Interviewer: The target is ribonuclease VapC: MKYLVDTNVWLELLLDRERAESVRAFLDHHAGHDLALTEFSLYPIGLILTRLDKGVLFAEFIHDVFLNAGVRRLVLDAEHLSRIPAVMSQFHLDFDDAYQYVAAEAHDLVLVSFDADFDRTERGRSTPEQVVKRPSEEA

The starting minibinder is: MSREDRELLERLLRRLAREAERAARRGPLAELAARMAARGFFERLRERGIAREFVRGIRRSRSRALREFFERYQERRRAYGEPPEEE

Modelled complex:
Amino acid sequence: MKYLVDTNVWLELLLDRERAESVRAFLDHHAGHDLALTEFSLYPIGLILTRLDKGVLFAEFIHDVFLNAGVRRLVLDAEHLSRIPAVMSQFHLDFDDAYQYVAAEAHDLVLVSFDADFDRTERGRSTPEQVVKRPSEEA
Amino acid sequence: MSREDRELLERLLRRLAREAERAARRGPLAELAARMAARGFFERLRERGIAREFVRGIRRSRSRALREFFERYQERRRAYGEPPEEE
């Protein structure tokens, strides 16, 4: 696992928003076993898609990502969950962002996100475009 | 159909062929990406009333990867209870 892909990146793809092409390019360049997605992200994705009458798309997404591509599903244990309030205070993040930050930290993952709030953090984030344009480190 | 419609159709055919060729060489994430692109292209083309012409363009394409991708795409839609992209 190398990358934790944030909720907003998946939604950009699934809702075919203006940056969807950068997400598709990112997916074209990475193996599924190198990607992770938190269980926490699935709930807002499922909620948004079903409210838009796109439940079929949600079912397809789950099958593609976990069954076909082998993207890793992450769940924080109680010890990591208990760190969320401190992370919120330290970096001025909301709960959702702090959850993703703790998950990325716990697994030493690069956070891939469109949310600039992560730029305040020690680990930062990369956009999908930034990761595509940075080929594998050779040295 | 209009000149603008023909130009859009040709552009989207080329783009989808590139996505399909990547999917054939890479893995399941490239397939997911190609399918999301196809969904977006069909939505746009249905709004303009030229989705059937796009299907004809796919079926006449010299790209084997695109034709085979489209067969998988239609099979997935059927498996999930969605109507095929055909008209």

Designer: All structures and binding effects here are computed predictions, not measurements.

Interviewer: Binder Arg76, in helix 4, forms salt bridges with target Glu60 and Asp64. Does R76S improve predicted binding?

Designer: No, it is predicted to bind worse, and no reliable placement emerges. Serine probably lacks the reach and charge to pair with that acidic patch. The start remains the running best.

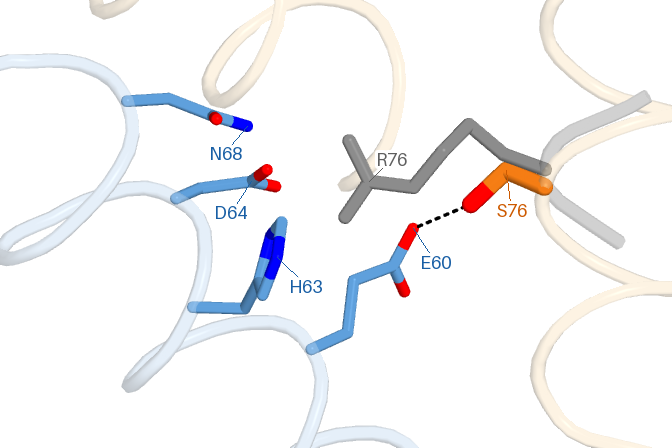
R76S, with the old side chain gray, the new one orange, and target Glu60, His63, Asp64 and Asn68 blue. These views use one predicted model apiece and draw its polar contacts as dashes; a bond that most other predictions lack is treated as absent in the text.

Interviewer: Binder Glu19 sits near target Asp28, binder Arg35 pairs with target Asp64, and binder Tyr80 lies against target Val56, Ala59 and Glu60. Do E19I, R35W and Y80F disrupt the modelled association?

Designer: Yes, predicted association weakens, and the arrangement becomes uncertain. Losing the salt bridge may matter, but the changes cannot be separated.

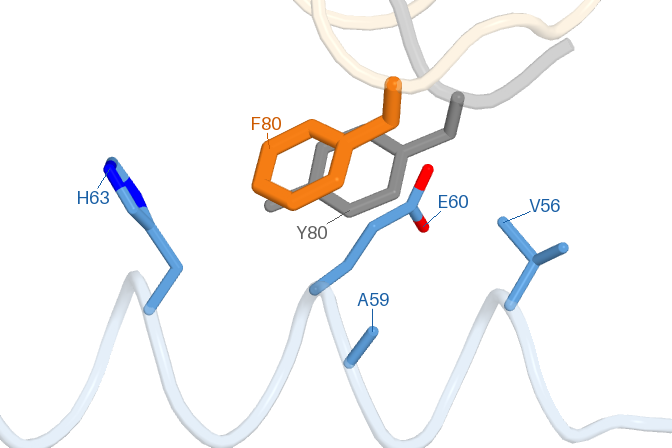
Y80F with target Val56, Ala59, Glu60 and His63.

Interviewer: Binder Arg26 and Ala30 contact target Asp28, while binder Leu29 nestles among target Leu27, Gly32, Leu35 and Ala69. Where does the design with R26Q, L29M and A30N land relative to the running best?

Designer: Below it, in the predictions. The asparagine hydrogen-bonds to target Asp28, but the glutamine loses arginine's bond to that residue's backbone, and the methionine misses target Leu35. Those losses may outweigh the gain.

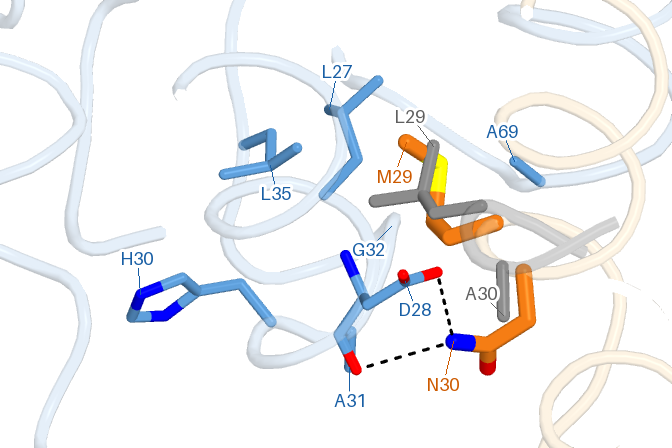
L29M and A30N with target Leu27, Asp28, Gly32, Leu35 and Ala69.

Interviewer: In helix 2, binder Pro28 touches target Asn68 and Ala69, binder Met36 touches target Leu13 and Leu57, and binder Arg39 pairs with target Glu60. Do P28M, M36Y and R39I improve predicted binding?

Designer: No, it falls. The tyrosine adds target Leu14, Phe61 and a hydrogen bond to Asp64, but the isoleucine loses the salt bridge and helix 1's charge pairs rearrange. The added bulk may shift the binder.

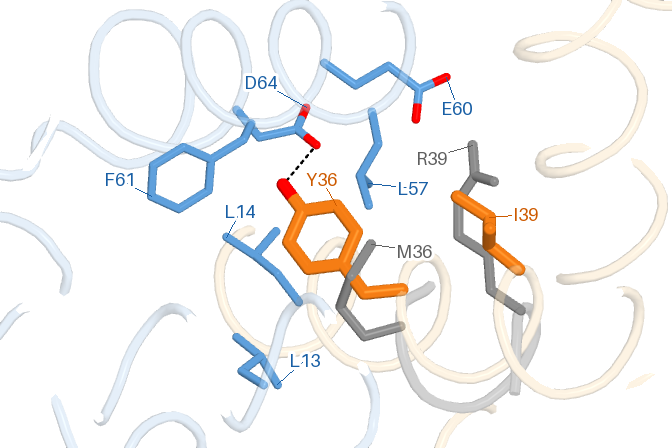
M36Y and R39I with target Leu13, Leu14, Leu57, Glu60, Phe61 and Asp64.

Interviewer: Binder Leu32, also in helix 2, rests against target Asp64. Does L32F disrupt the modelled association?

Designer: No, predicted association is greatly promoted, and this becomes the running best. The ring keeps target Asp64 and reaches target Leu13, Leu27, Phe61 and Val65, apparently filling a hydrophobic pocket that leucine leaves open. Binder Glu19 also gains a salt bridge with target Arg24.

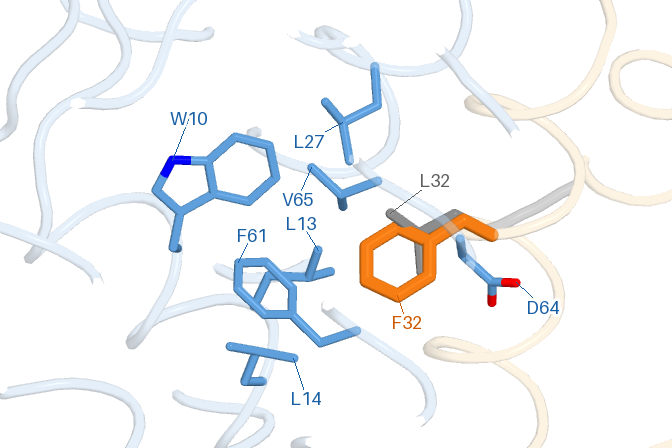
L32F with target Leu13, Leu27, Phe61, Asp64 and Val65.

Interviewer: Binder Arg15, in helix 1, forms a salt bridge with target Glu21. Where does R15H land?

Designer: About on par in the predictions, so it is not kept. Histidine touches target Glu21 without the salt bridge, suggesting that this charge pair contributes little.

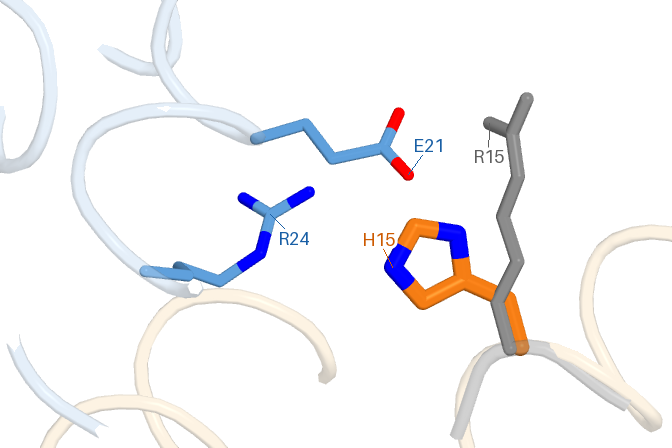
R15H with target Glu21 and Arg24.

Interviewer: Binder Pro28 meets target Asn68 and Ala69, and binder Arg76 now pairs with target Asp64. Do P28N and R76Y strengthen predicted binding?

Designer: No, it is expected to be far worse, with no dependable pose. Tyrosine cannot replace the positive charge, and proline may help shape the start of helix 2, so either change could be responsible.

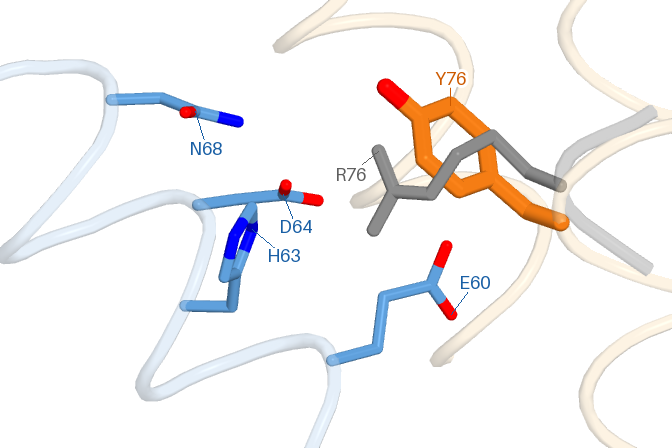
R76Y, laid onto the earlier design's pose, with target Glu60, His63, Asp64 and Asn68.

Interviewer: Binder Arg15 pairs with target Glu21, while binder Arg64, in helix 4, makes no lasting target contact. Do R15K and R64P disrupt the modelled association?

Designer: No, predicted association improves, and both are carried forward. Lysine keeps the salt bridge and proline stays off the target, so the contacts do not explain the gain.

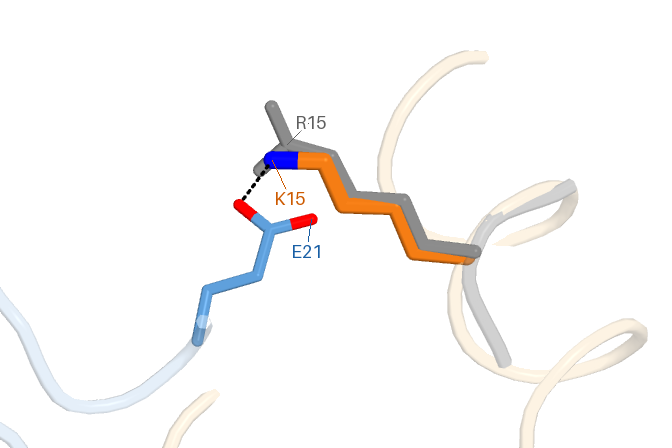
R15K with target Glu21.

Interviewer: Binder Ala33, in helix 2, sits against target Arg24 and Leu27. Where does A33E land relative to the running best?

Designer: Far below it in the predictions, with no trustworthy placement. Glutamate could in principle pair with target Arg24, but the space is probably too tight, and target Asp28 nearby may repel it.

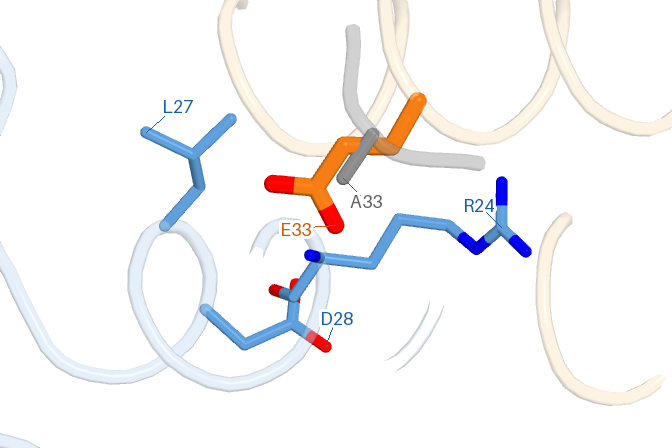
A33E with target Arg24, Leu27 and Asp28.

Interviewer: Binder Glu43 pairs with target Lys54, binder Arg44 grazes target Asp16, and binder Arg76 pairs with target Asp64. Do E43G, R44M and R76A improve predicted binding?

Designer: No, it drops sharply. None of the replacements holds a contact with the target. Lost salt bridges are a likely cause, and glycine may also loosen helix 2.

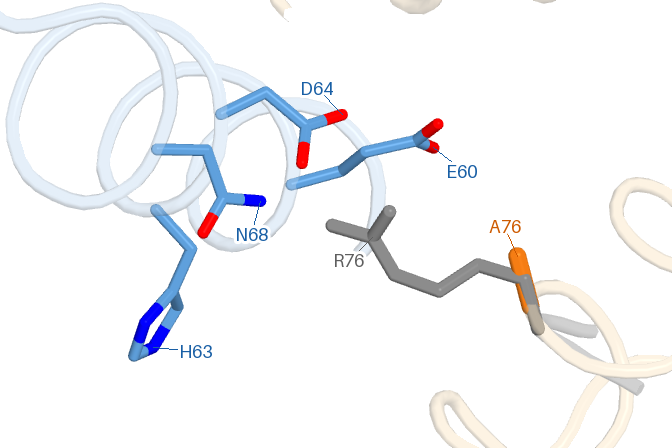
R76A with target Glu60, His63, Asp64 and Asn68.

Interviewer: Binder Leu29 contacts target Leu27, Gly32, Leu35 and Ala69, and binder Ala37 touches target Arg24. Do L29I and A37D disrupt the modelled association?

Designer: Yes, severely. The aspartate gains a salt bridge with target Arg24, but the isoleucine loses target Gly32 and Leu35. Branching next to the backbone may fit this hollow poorly, and aspartate generally suits a helix less well than alanine.

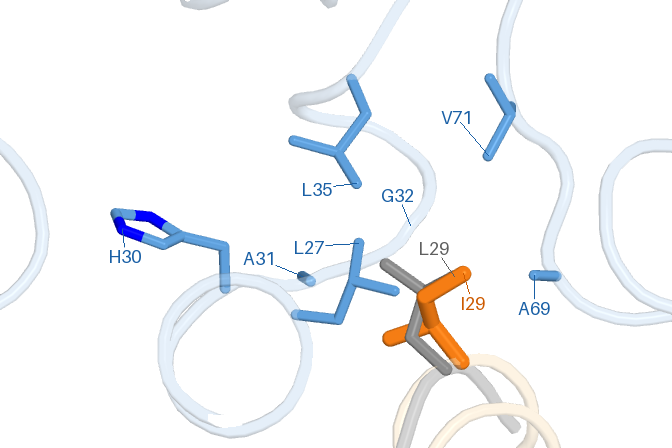
L29I with target Leu27, Gly32, Leu35 and Ala69.

Interviewer: Binder Lys15 pairs with target Glu21, and binder Ala30 just brushes target Leu27 and Asp28. Where does the design with K15S and A30Y land?

Designer: It is predicted far below the running best. Serine loses the salt bridge, tyrosine presses against target Arg24 and Asp28, and binder Arg22 loses its pairing with that aspartate. The ring may crowd helix 1, though its effect is not isolated.

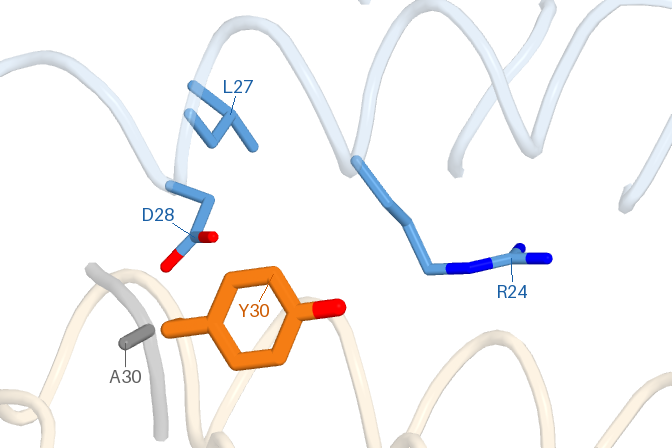
A30Y with target Arg24, Leu27 and Asp28.

Interviewer: Binder Arg39 lies along target Leu57 and pairs with target Glu60. Does R39L increase predicted binding?

Designer: No, it stays about the same, and arginine is retained. Leucine only skims target Leu57. The salt bridge seems dispensable, perhaps because binder Arg35 and Arg76 still offer positive charge to the acidic patch.

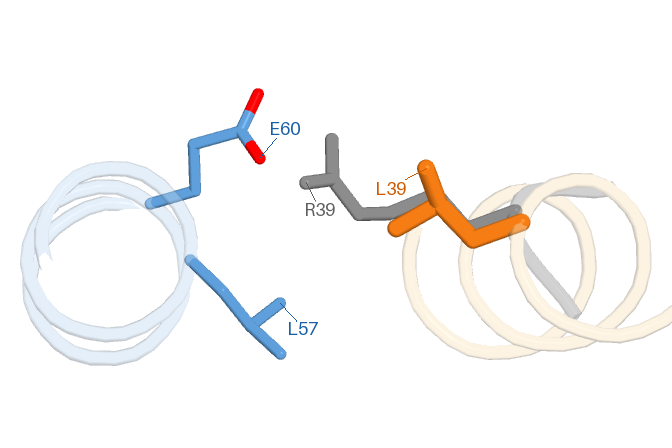
R39L with target Leu57 and Glu60.

Interviewer: Binder Glu19 pairs with target Arg24, binder Leu29 fills the hollow by target Leu35, and binder Ala33 meets target Arg24 and Leu27. Do E19K, L29V and A33E disrupt the modelled association?

Designer: Yes, heavily, and the binder's position becomes uncertain. A33E is very damaging alone and could account for this. Lysine facing target Arg24, and a shorter valine in the hollow, may add to the cost.

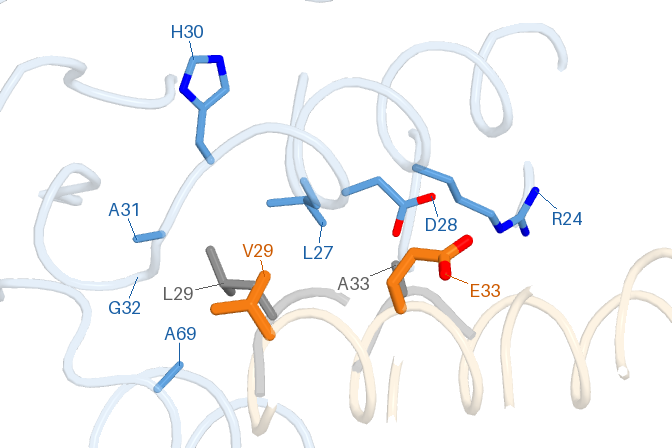
L29V and A33E with target Arg24, Leu27, Asp28, Gly32 and Ala69.

Interviewer: Binder Leu12, in helix 1, and binder Phe42 and Glu47, in helix 2, have no consistent target contacts. Where does the design with L12Y, F42M and E47A land?

Designer: Above the running best in the predictions, so it takes over. The new residues also stay off the target, but binder Arg44 gains a salt bridge with target Asp16, and binder Arg76 settles against target Glu60. The helices may adjust slightly, though no single change can be credited.

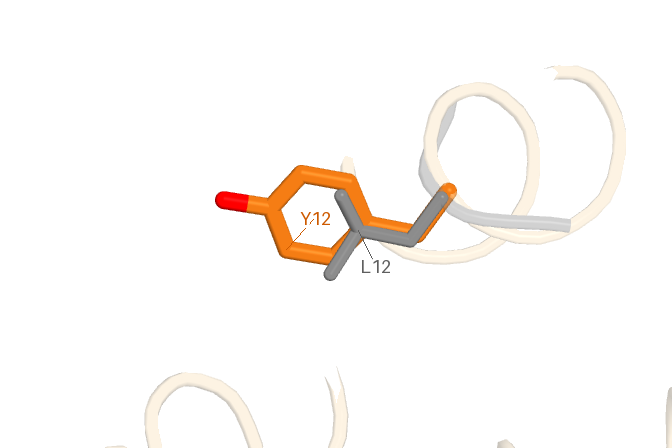
L12Y, with no target residue close enough to be drawn.

Interviewer: Binder Arg26 hydrogen-bonds to the backbone of target Asp28, binder Arg35 pairs with target Asp64, and binder Arg76 with target Glu60 and Asp64. Do R26L, R35N and R76H improve predicted binding?

Designer: No, it is far worse. Leucine rests on target Asp28. Asparagine hardly reaches target Glu60 and Asp64, while histidine hydrogen-bonds to them. Largely neutral side chains seem poor substitutes for arginine at this patch.

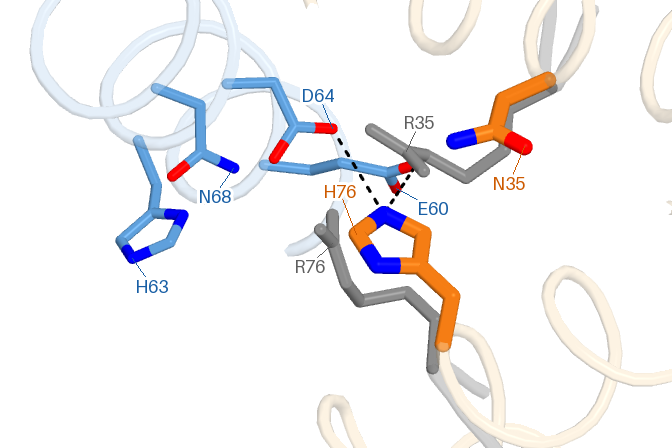
R76H and R35N with target Glu60, His63, Asp64 and Asn68.

Interviewer: Binder Ala33 still sits against target Arg24 and Leu27. Does A33I disrupt the modelled association?

Designer: Yes, predicted association is much weaker. Isoleucine adds contact with target Asp28, but binder Leu29 loses target Leu27 and Leu35. Since glutamate also does badly here, size is the likely problem: a larger side chain may wedge the surfaces apart.

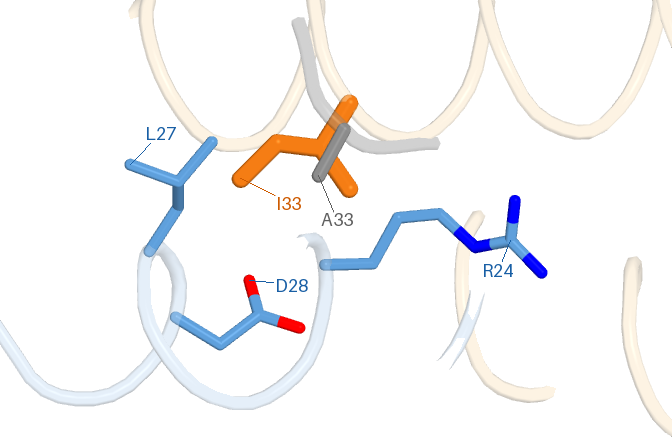
A33I with target Arg24, Leu27 and Asp28.

Interviewer: Binder Pro28 touches target Asn68 and Ala69, binder Arg35 pairs with target Asp64, and binder Gly40 grazes target Asp16. Where does the design with P28A, R35N and G40S land?

Designer: Far below the running best, as computed. Alanine keeps proline's contacts and serine hydrogen-bonds to target Asp16, but asparagine gives up the salt bridge. That loss is a plausible cause, although binder Arg35 is never changed alone.

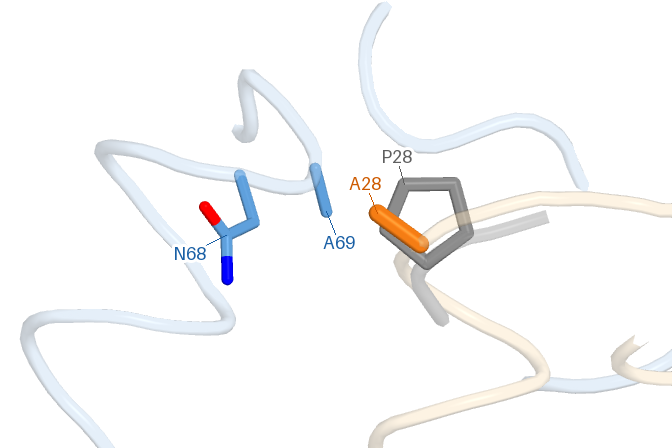
P28A with target Asn68 and Ala69.

Interviewer: Which design is best overall?

Designer: The one carrying L12Y, R15K, L32F, F42M, E47A and R64P. It is predicted to be far better than the start, with a confidently modelled interface. Its sequence is: MSREDRELLERYLRKLAREAERAARRGPLAEFAARMAARGFMERLRARGIAREFVRGIRRSRSPALREFFERYQERRRAYGEPPEEE

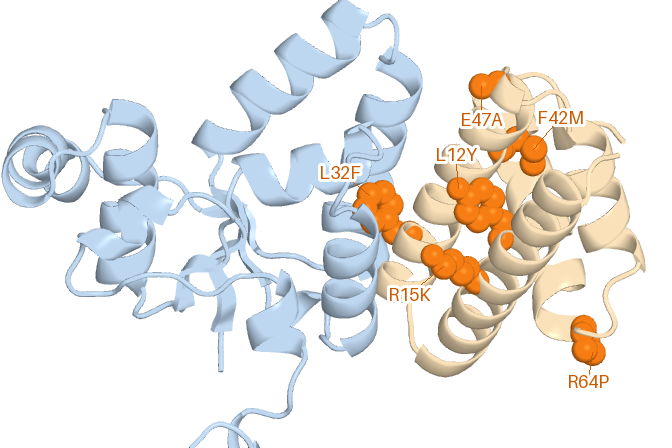
The final complex, with the target pale blue, the binder pale orange and the side chains that differ from the start as orange spheres.

Interviewer: What does this target want from a binder?

Designer: The predictions favor a closely fitting hydrophobic face on helix 2. The clearest gain is aromatic binder Phe32, in the pocket of target Leu13, Leu27, Phe61 and Val65. Binder Pro28, Leu29 and Met36 extend that face, and binder Ala33 appears to need its small size.

Around it, they favor binder Arg35 and Arg76 facing target Glu60 and Asp64, with the more direct evidence for position 76. Binder Glu19 and Arg22 complement target Arg24 and Asp28, while the salt bridges at binder positions 15 and 39 look optional.

They disfavor larger residues at binder position 33 and loss of charge at 76. Less certainly, because the changes come in groups, they also disfavor replacing binder Leu29 or Arg35, or enlarging binder Ala30 or Ala37. A new contact seems worth little here if it costs the existing fit.